# Recognizing a Tryptophan-Centered Site on a Bacterial Glutathione Peroxidase

A tryptophan gives this site its character: a broad aromatic surface with acidic, basic and greasy neighbors close by. It belongs to a bacterial glutathione peroxidase, a member of a family of enzymes that reduce peroxides. The binder was a nanobody, a single antibody domain that reaches its target mainly through three loops, CDR1, CDR2 and CDR3. Structures and binding outcomes alike were computed, and none was measured in the laboratory.

Target sequence: MSIYEIIVQKQDGTDQSMSDFQGQVLLVVNTAPGCGLAPQYKELQELYDIYKDKGFVVLDFPCNQFLNQAPGSDEEINQTCSLTYGTSFPRFAKIEVNGAGASPLYRYLKKEKSTLLGGRIEWNFTKFLVDRQGRVVKRYLPTTSPLKLKEDIELYLEK

Starting nanobody sequence: QVQLVESGGGSVQPGGSLRLSCVVSGYTGILLSTGWFRQVPGKGLEWVSGIFSIDSDTYYADSVKGRFTISQDNAKNTVYLQMNSLKPEDTAMYYCAAKFLDERRATMYDYWGKGTQVTVSS

A model of the two together, with the target as the first chain:
Amino acid sequence: MSIYEIIVQKQDGTDQSMSDFQGQVLLVVNTAPGCGLAPQYKELQELYDIYKDKGFVVLDFPCNQFLNQAPGSDEEINQTCSLTYGTSFPRFAKIEVNGAGASPLYRYLKKEKSTLLGGRIEWNFTKFLVDRQGRVVKRYLPTTSPLKLKEDIELYLEK
Amino acid sequence: QVQLVESGGGSVQPGGSLRLSCVVSGYTGILLSTGWFRQVPGKGLEWVSGIFSIDSDTYYADSVKGRFTISQDNAKNTVYLQMNSLKPEDTAMYYCAAKFLDERRATMYDYWGKGTQVTVSS
């Protein structure tokens, strides 16, 4: 199964195929604007601004499963992220990342980069790096600063 | 200061049962998960079981699956390991370990208890 066979939902409720991102390096992040790690939104935006013209995109998946830190509607989340953190990278409909209702994308990501505890997403701002061929090449802890990913992003942009 | 205190170890005959407790106290931040590890003298540390604090999701090593049950009481910050059908090969020092998140500092850290001895013999 390829990541490009997976369908995700945009904030307007319409479907989008992950194949739309074929050939790009992807950073897939589950996010929450109410999280203490939310300053990472600005670092993610900085990465996006630096690398977007070179084939890099950040894919933002809001998730409320960690202490209800992403409450409200998709519109409310979008306004907070845009106004408070200045983000302009693609943001999708709110999802679950763990449990029976987990998004198909996150079931795939967890299987491709598993941990000892079944690949479970531990907290907001867990990051997955996907190369230009759709291979999940690395997973990063919630606490890893996005700006520390620059060398990895550049490496996979060259391939 | 963070403390993890294990209790409930002891000696038991094969086929018997013991219940270990781990009381977690003195932390700030968020408790993410708690687990049990064991060490047989002269051998490496072996992971036994883990539980996630937020939803009580549980995980087990194949060697204990079906015999051991991990659970938690979040009101008491206590994690339990119910060990049934004990075998001589379960003899080990059992350690509790917990993982924490400090959102403000953007760090994760682990703390370990000092362990409790479990001995299974005739």
């Amino acid at each position: 199964m390829s990541i490009y066979e997976i369908i995700v939902q945009k904030q307007d409720g319409t479907d989008q195929s992950m194949s739309d991102f074929q050939g790009q390096v992807l950073l897939v992040v589950n996010t929450a604007p109410g999280c203490g790690l939310a300053p990472q939104y600005k670092e993610l935006q900085e990465l996006y601004d630096i690398y977007k013209d070179k084939g890099f995109v950040v894919l933002d998946f809001p998730c409320n499963q960690f202490l209800n830190q992403a409450p409200g509607s998709d519109e409310e989340i979008n306004q907070t992220c845009s106004l408070t953190y200045g983000t302009s990278f693609p943001r999708f409909a709110k999802i679950e990342v763990n449990g029976a209702g987990a998004s198909p994308l996150y079931r795939y990501l967890k299987k491709e980069k598993s941990t000892l505890l079944g690949g479970r997403i531990e907290w907001n701002f867990t990051k997955f790096l996907v190369d230009r061929q759709g291979r999940v090449v690395k997973r990063y802890l919630p606490t890893t600063s996005p700006l520390k990913l620059k060398e990895d992003i550049e490496l996979y942009l060259e391939k | 200061q963070v403390q993890l205190v294990e209790s409930g170890g002891g000696s038991v005959q094969p086929g018997g049962s013991l219940r270990l407790s781990c009381v977690v106290s003195g932390y700030t931040g968020i408790l993410l998960s708690t687990g049990w590890f064991r060490q047989v003298p002269g051998k490496g540390l072996e992971w036994v079981s883990g539980i996630f604090s937020i939803d009580s999701d549980t995980y087990y090593a194949d060697s204990v699956k079906g015999r051991f049950t991990i659970s938690q009481d979040n009101a008491k910050n206590t994690v339990y390991l119910q060990m049934n059908s004990l075998k001589p090969e379960d003899t080990a020092m059992y350690y509790c370990a917990a993982k924490f998140l400090d959102e403000r500092r953007a760090t994760m850290y682990d703390y370990w208890g000092k362990g409790t001895q479990v001995t299974v013999s005739s």

Residues are numbered sequentially along each chain as shown, not by an antibody scheme.

The tryptophan is W123 of the target. Around it lay the target's L67 and F66, the charged pair R120 and E122, the loop residues C35 and G36, and a further edge formed by P142 and T143. In the starting model, the binder's I30 and L32 from CDR1 and L101 from CDR3 packed against W123. From CDR2, I54 covered F66 and L67, F52 lay against R120 and E122, and D55 and D57 formed salt bridges with R120. Y59 packed on L117 and G118 and hydrogen-bonded to the backbone of L117. In CDR3, K99 paired with E122, while E103 bonded to Q69, W123 and the backbone of G36.

Each variant below is compared with the parent, meaning the best design up to that point.

## 1. G29->Y, I54->F, D55->N and E103->L

This variant combined G29->Y in CDR1, I54->F and D55->N in CDR2, and E103->L in CDR3. The modelled interaction became far weaker, and the parent was kept. In the parent, I54 packed on the target's F66 and L67, D55 paired with R120, and E103 held G36, Q69 and W123; G29 had no steady contact. With the replacements, the model gave no trustworthy placement of the binder, so the new contacts cannot be read. Leucine at 103 cannot form glutamate's side-chain hydrogen bonds, which may have contributed, but the four replacements were not separated.

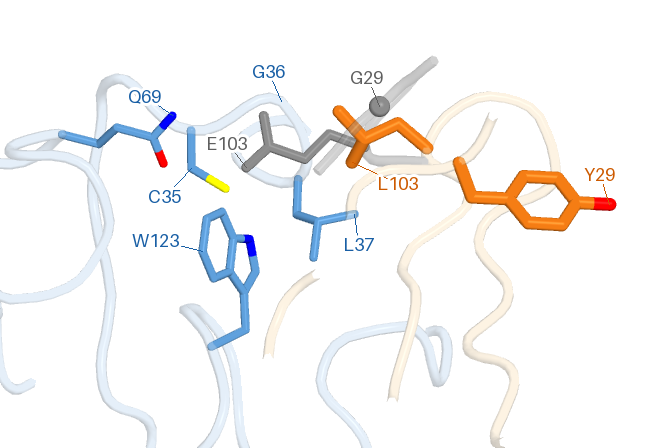
Replacements G29->Y and E103->L, with old side chains in gray, new ones in orange, and target residues C35, G36, L37, Q69 and W123 in blue. Each close-up shows one of several predicted models, with close polar atoms joined by dashes; the text goes by what most predictions agree on, which may be fewer bonds.

## 2. L32->I and T107->E

Here L32->I in CDR1 was paired with T107->E in CDR3. The prediction was essentially level with the parent, which stayed in place. Both L32 and its isoleucine replacement packed on the target's W123. At 107, threonine and glutamate alike made only marginal contact with T143. The likely reason for the small effect is that leucine and isoleucine are similar in size and equally nonpolar.

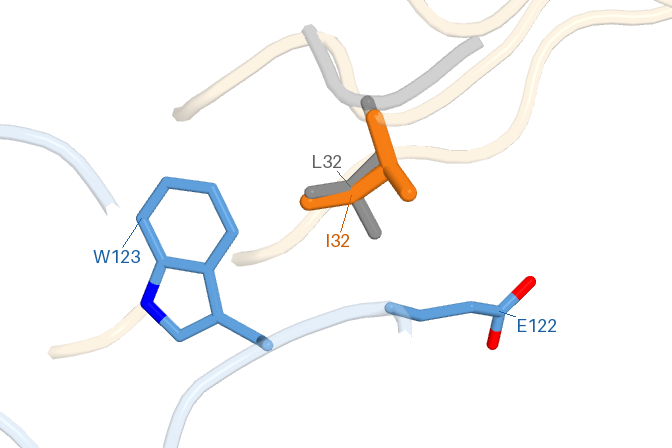
Replacement L32->I in CDR1, shown with target residues E122 and W123.

## 3. F52->Y, S56->G, K99->L and T107->S

This variant carried F52->Y and S56->G in CDR2, with K99->L and T107->S in CDR3. It came out far behind in the prediction, and the parent was retained. Y52 actually gained contacts: it kept R120 and E122, added F66 and L117, and hydrogen-bonded to the backbone of E122. Meanwhile I54 lost its packing on F66, and the salt bridge from K99 to E122 gave way to faint contact from L99. Position 56 touched nothing steadily before or after, and 107 stayed marginal. An uncharged leucine cannot pair with E122, a plausible part of the loss, though not an isolated one.

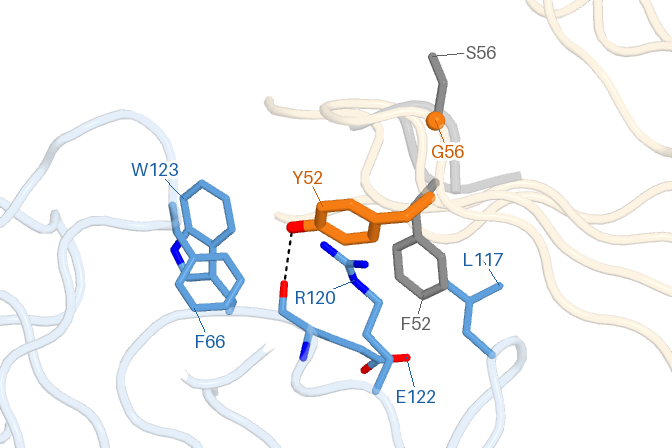
Replacements F52->Y and S56->G in CDR2, near target residues F66, L117, R120, E122 and W123.

## 4. I54->E and K99->P

I54->E in CDR2 was tested together with K99->P in CDR3. The modelled interface deteriorated sharply, leaving the parent unchanged. I54 had packed on the greasy pair F66 and L67, and K99 had bridged to E122. Neither new side chain could be assigned a dependable position, because the predicted complex itself was uncertain. Glutamate would bring a negative charge to a nonpolar patch, and that mismatch may have hurt; the proline replacement could have contributed as well.

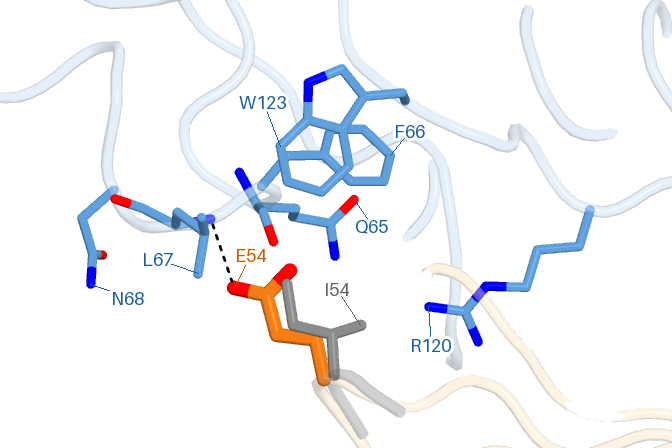
Replacement I54->E in CDR2, with target residues Q65, F66, L67, N68, R120 and W123.

## 5. F52->W and T107->Q

This pair placed F52->W in CDR2 and T107->Q in CDR3. The modelled interaction was about as strong as the parent's, so the parent remained. W52 kept the packing of F52 on R120 and E122 and extended it to L117. Q107, like T107, only grazed T143. Elsewhere, K99 lost its salt bridge with E122 even though the lysine itself was unchanged. The added aromatic contact may have offset that loss, but the contacts do not prove it.

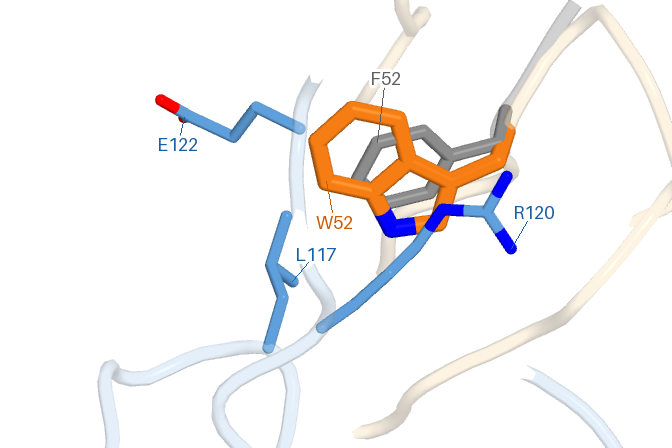
Replacement F52->W in CDR2, against target residues L117, R120 and E122.

## 6. D55->G, Y59->N, K99->T and E103->W

Two CDR2 replacements, D55->G and Y59->N, were joined by K99->T and E103->W in CDR3. In the prediction this variant fell far behind, and the parent was kept. The original residues had formed much of the polar network: D55 with R120, K99 with E122, E103 with G36, Q69 and W123, and Y59 with L117. The model could not place the altered complex reliably. Glycine and threonine cannot supply the charges they replaced, which is consistent with the decline, although no single replacement can be blamed.

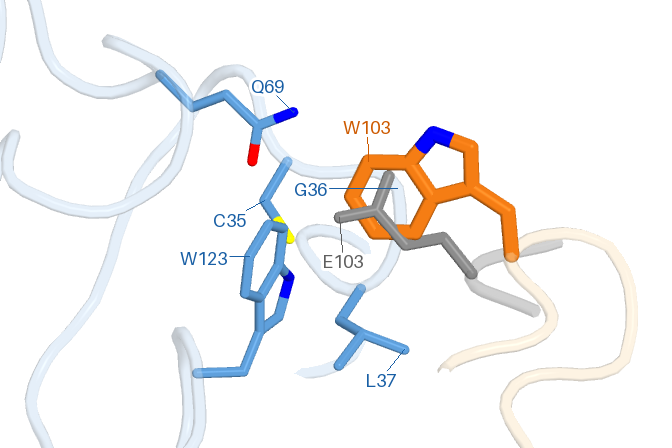
Replacement E103->W in CDR3, near target residues C35, G36, L37, Q69 and W123.

## 7. I30->R and A106->P

This variant joined I30->R in CDR1 to A106->P in CDR3. The modelled interaction grew weaker, and the parent was not replaced. R30 still packed on L67 and W123, as I30 had, and P106 turned A106's slight contact with L37 into real packing. The recorded loss was elsewhere: E103 no longer hydrogen-bonded to Q69. A charged arginine may suit this largely nonpolar spot less well than isoleucine, but the proline was not tested apart from it.

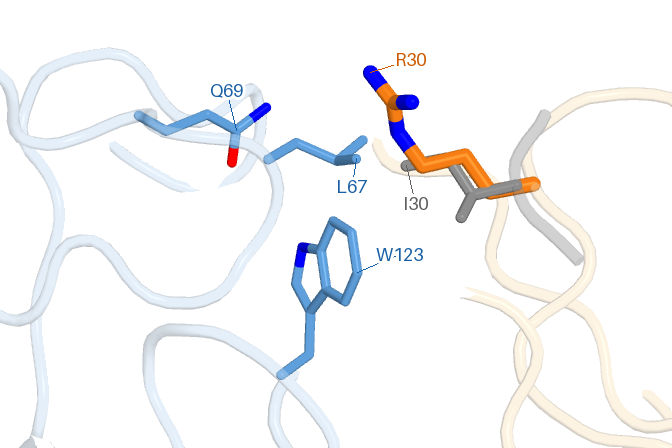
Replacement I30->R in CDR1, shown with target residues L67, Q69 and W123.

## 8. L31->K, F52->Y, K99->L and T107->E

L31->K in CDR1 and F52->Y in CDR2 were combined with K99->L and T107->E in CDR3. The modelled interface was far poorer than the parent's, which stayed. K31 made no steady contact, as L31 had made none, and E107 remained marginal at T143. Y52 kept R120 and gained a hydrogen bond to the backbone of E122, but lost its packing on that residue. I54 shifted from F66 toward W123. L99 made no steady contact where K99 had bridged to E122; losing that charge is again a reasonable, unproven contributor.

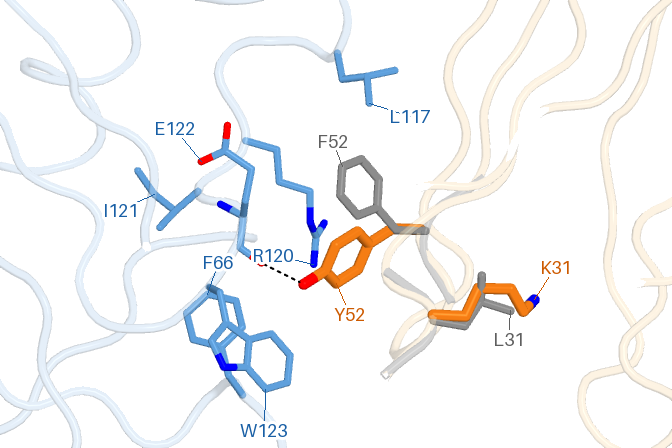
Replacements L31->K and F52->Y, with target residues F66, L117, R120, I121, E122 and W123.

## 9. L31->K, G50->R, I54->L and T107->E

This variant contained L31->K in CDR1, G50->R and I54->L in CDR2, and T107->E in CDR3. It came out ahead in the prediction and became the new parent, carrying all four replacements forward. G50 had made no steady contact; R50 packed on L117. L54 kept L67 and exchanged F66 for W123. K31 still touched nothing steadily, and E107 only brushed T143. Arginine's longer side chain offers a surface that glycine lacks, so the new packing on L117 may have helped, alongside the change at 54.

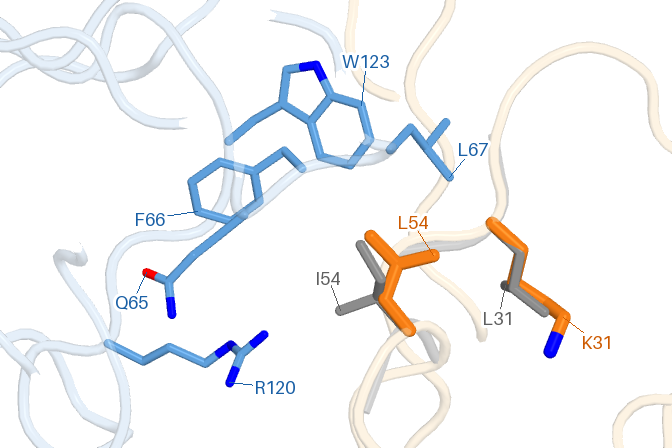
Replacements L31->K and I54->L, near target residues Q65, F66, L67, R120 and W123.

## 10. I30->R, R50->G, A106->P and Y109->K

Applied to the new parent, this variant had I30->R in CDR1, R50->G in CDR2, and A106->P and Y109->K in CDR3. The modelled interaction weakened, and the parent held. Returning 50 to glycine removed the packing on L117. R30 kept L67 and W123, P106 packed on L37 and T143, and 109 had no steady contact in either form. Y59 let go of R120, E103 lost Q69, and K99 packed on E122 without its salt bridge. The loss of arginine's bulk at 50 may have mattered, but it was one change among several.

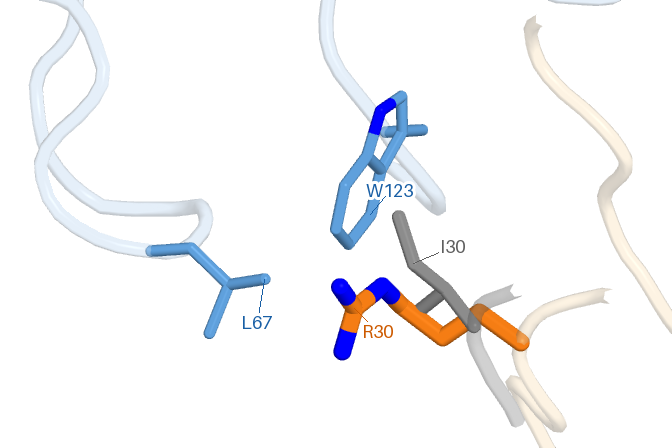
Replacement I30->R in CDR1, with target residues L67 and W123.

## 11. D55->L and Y59->W

Both replacements, D55->L and Y59->W, lay in CDR2. The prediction placed this variant far behind the parent, which was retained. D55 had formed a salt bridge with R120; L55 made only faint contact with Q65, N98 and R120. W59 kept L117 and gained G118 but gave up R120, while D57 added packing on R120. Leucine has no charge to pair with the arginine, which probably explains part of the drop; the tryptophan's share is unknown.

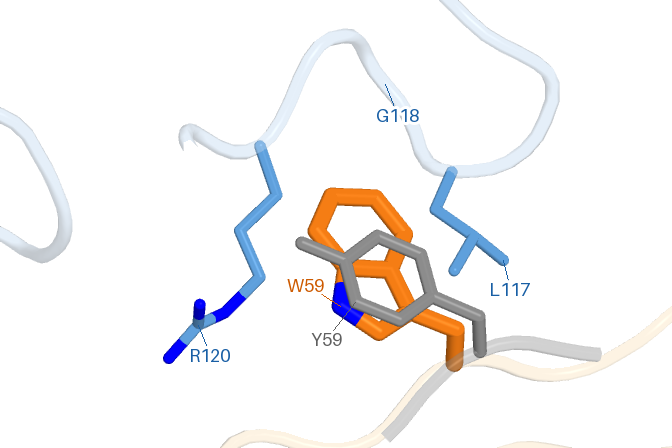
Replacement Y59->W in CDR2, against target residues L117, G118 and R120.

## 12. D55->N and A106->V

D55->N in CDR2 was accompanied by A106->V in CDR3. The modelled interface deteriorated greatly, and the parent did not change. D55 had bridged to R120, whereas A106 had only light contact with L37 and T143. No reliable arrangement emerged for either new residue. Asparagine resembles aspartate in size but lacks its negative charge, so a weakened attraction to R120 is a sensible inference, with valine's effect unresolved.

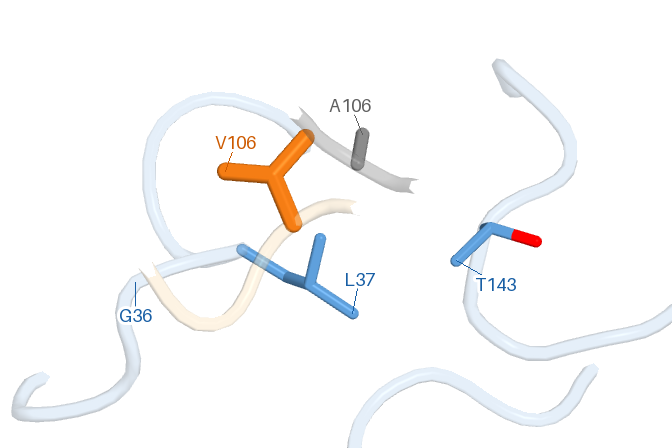
Replacement A106->V in CDR3, near target residues G36, L37 and T143.

## 13. R50->G, L54->I, S56->D and K99->L

Three CDR2 replacements, R50->G, L54->I and S56->D, came with K99->L in CDR3. The modelled interaction was far weaker, so the parent stayed. G50 lost L117, and I54 gave up firm packing on L67 and W123 for faint contact with Q65, F66 and R120. L99 lost the bridge to E122. D56 found no steady partner, just as S56 had not, and Y59 gained packing on G118. Reduced nonpolar contact at 54 may have added to the decline, but several contacts disappeared together.

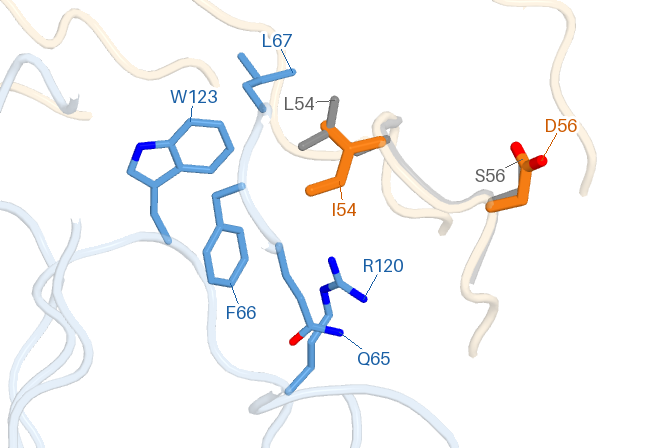
Replacements L54->I and S56->D in CDR2, with target residues Q65, F66, L67, R120 and W123.

## 14. G29->F and D110->E

This variant paired G29->F in CDR1 with D110->E in CDR3. The modelled interaction became stronger, and both replacements passed into a new parent. Neither position had touched the target steadily before, and neither did so afterward. The contacts therefore do not explain the gain, nor do they show which replacement was responsible.

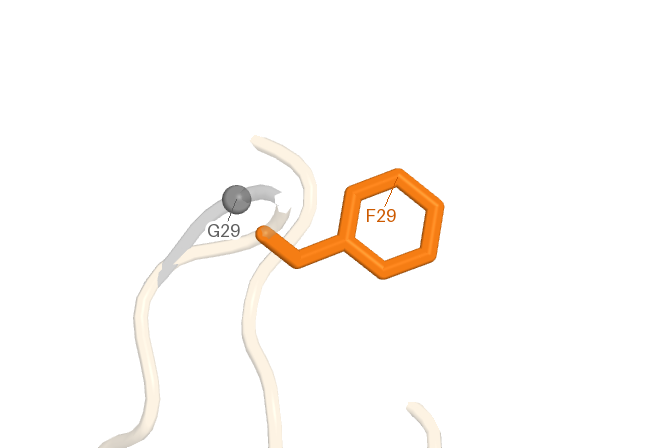
Replacement G29->F in CDR1, with no target residue close enough to be drawn.

## 15. L32->F and E103->Q

L32->F in CDR1 was tried with E103->Q in CDR3. The variant ranked far below the parent in predicted binding, and the parent was kept. L32 had packed on W123, while E103 had contacted G36 and hydrogen-bonded to its backbone, to Q69 and to W123. The replacements left the model without a believable pose. Glutamine is close to glutamate in size but carries no charge, so charge may matter at 103; the larger phenylalanine at 32 is an equally open explanation.

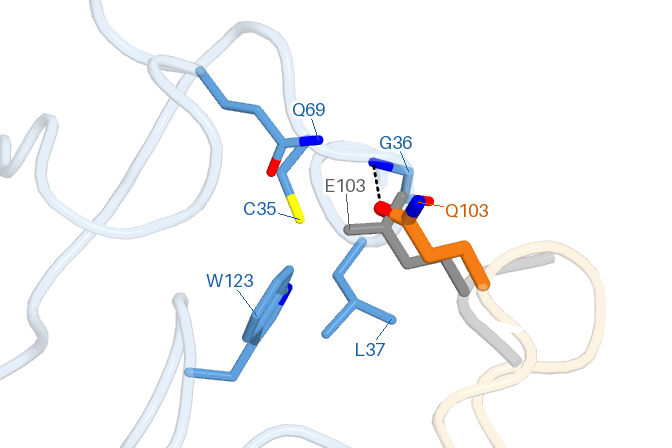
Replacement E103->Q in CDR3, shown with target residues C35, G36, L37, Q69 and W123.

## 16. D57->E and Y59->F

D57->E and Y59->F both fell in CDR2. Predicted binding was practically unchanged, and the parent remained. E57 kept the salt bridge with R120 and also packed on it. F59 packed on L117 and R120, just as Y59 had in this parent. The replacements preserved the negative charge at 57 and the aromatic ring at 59, which plausibly accounts for the even result.

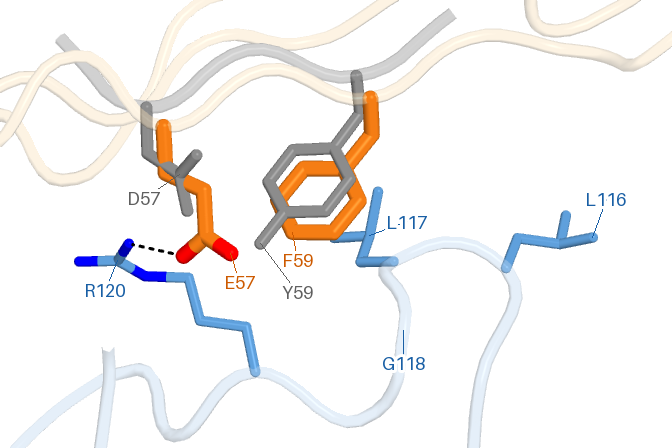
Replacements D57->E and Y59->F in CDR2, near target residues L116, L117, G118 and R120.

## 17. L54->I, D57->E, K99->L and E107->T

This variant carried L54->I and D57->E in CDR2, with K99->L and E107->T in CDR3. It came out behind in the prediction, and the parent was not displaced. I54 packed on F66 and L67 but lost L54's contact with W123. E57 preserved the bridge to R120, whereas L99 lost the one to E122. T107 stayed marginal at T143, and Y59 gained G118. The missing positive charge at 99 may have contributed, as may the change at 54.

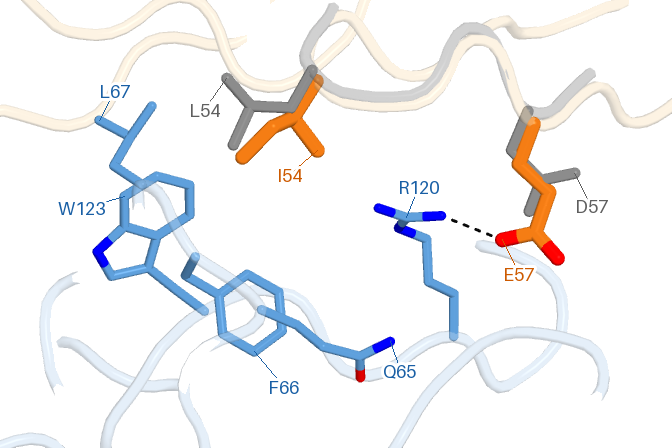
Replacements L54->I and D57->E in CDR2, with target residues Q65, F66, L67, R120 and W123.

## 18. L32->I and L101->I

L32->I in CDR1 was combined with L101->I in CDR3. The modelled interface improved, and both replacements were adopted. I32 kept its packing on W123. I101 did likewise and added T143, while E103 gained packing on C35 and M108 lost P142. The extra nonpolar contact around 101 may have helped, although the two replacements were not separated in this parent.

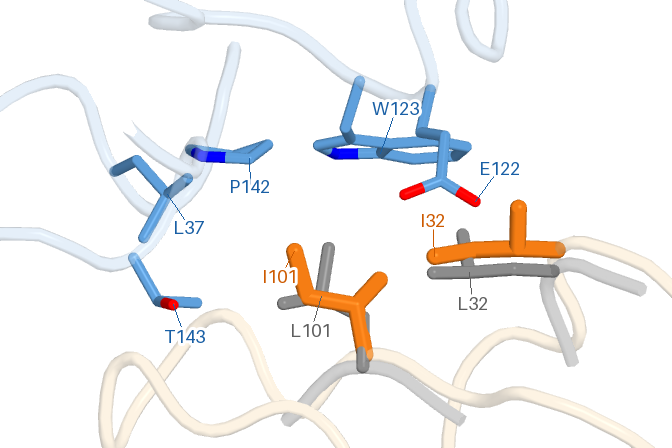
Replacements L32->I and L101->I, near target residues L37, E122, W123, P142 and T143.

## The overall best design

The overall best was the variant with L32->I and L101->I, built on the replacements kept earlier: G29->F, L31->K, G50->R, I54->L, T107->E and D110->E. Its interaction was predicted to be far stronger than the starting design's, and its modelled interface was confident.

Final nanobody sequence: QVQLVESGGGSVQPGGSLRLSCVVSGYTFIKISTGWFRQVPGKGLEWVSRIFSLDSDTYYADSVKGRFTISQDNAKNTVYLQMNSLKPEDTAMYYCAAKFIDERRAEMYEYWGKGTQVTVSS

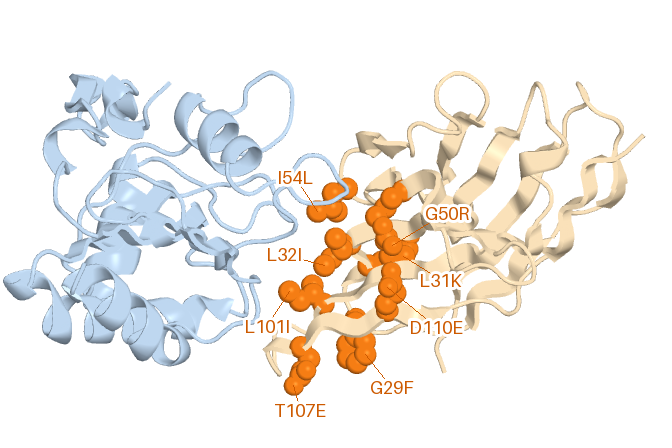
The whole final complex, with the target in pale blue, the binder in pale orange, and side chains that differ from the start as orange spheres.

## What this target wants from a binder

The predictions favor a nonpolar cluster around the target's W123. Isoleucine served at binder positions 30, 32 and 101, and leucine at 54 reached F66, L67 and W123 in the final model. Arginine at 30 accompanied weaker predictions both times, always with proline at 106. At 54, phenylalanine and glutamate appeared only in variants that fell far behind, and returning from leucine to isoleucine also coincided with losses, but other replacements were always present.

Around this cluster, the predictions favor matched charges. Aspartate at 55 faced R120, and every variant that replaced it, with asparagine, glycine or leucine, fell far behind. At 57, either aspartate or glutamate could serve. Lysine at 99 suited E122, and its replacement by leucine, proline or threonine always accompanied a decline. Yet its salt bridge vanished without a net penalty when tryptophan occupied 52, so that contact alone does not settle the outcome. Glutamate at 103 is best kept for its links to G36, Q69 and W123: leucine, tryptophan and glutamine all appeared in much weaker variants, though never alone.

Near L117, arginine at 50 is favored over glycine, with the same caution about combined changes. An aromatic residue suits 52, where phenylalanine and tryptophan performed similarly; tyrosine was tested only alongside the loss of K99. At 59, tyrosine or phenylalanine was acceptable, while tryptophan and asparagine came only with damaging combinations.

Position 107 tolerated varied polar residues at its marginal contact. The gain that came with phenylalanine at 29 and glutamate at 110 remains unexplained by contacts, so it is weaker guidance than the pattern the rest suggests: nonpolar side chains around W123, negative ones facing R120, and a positive one facing E122.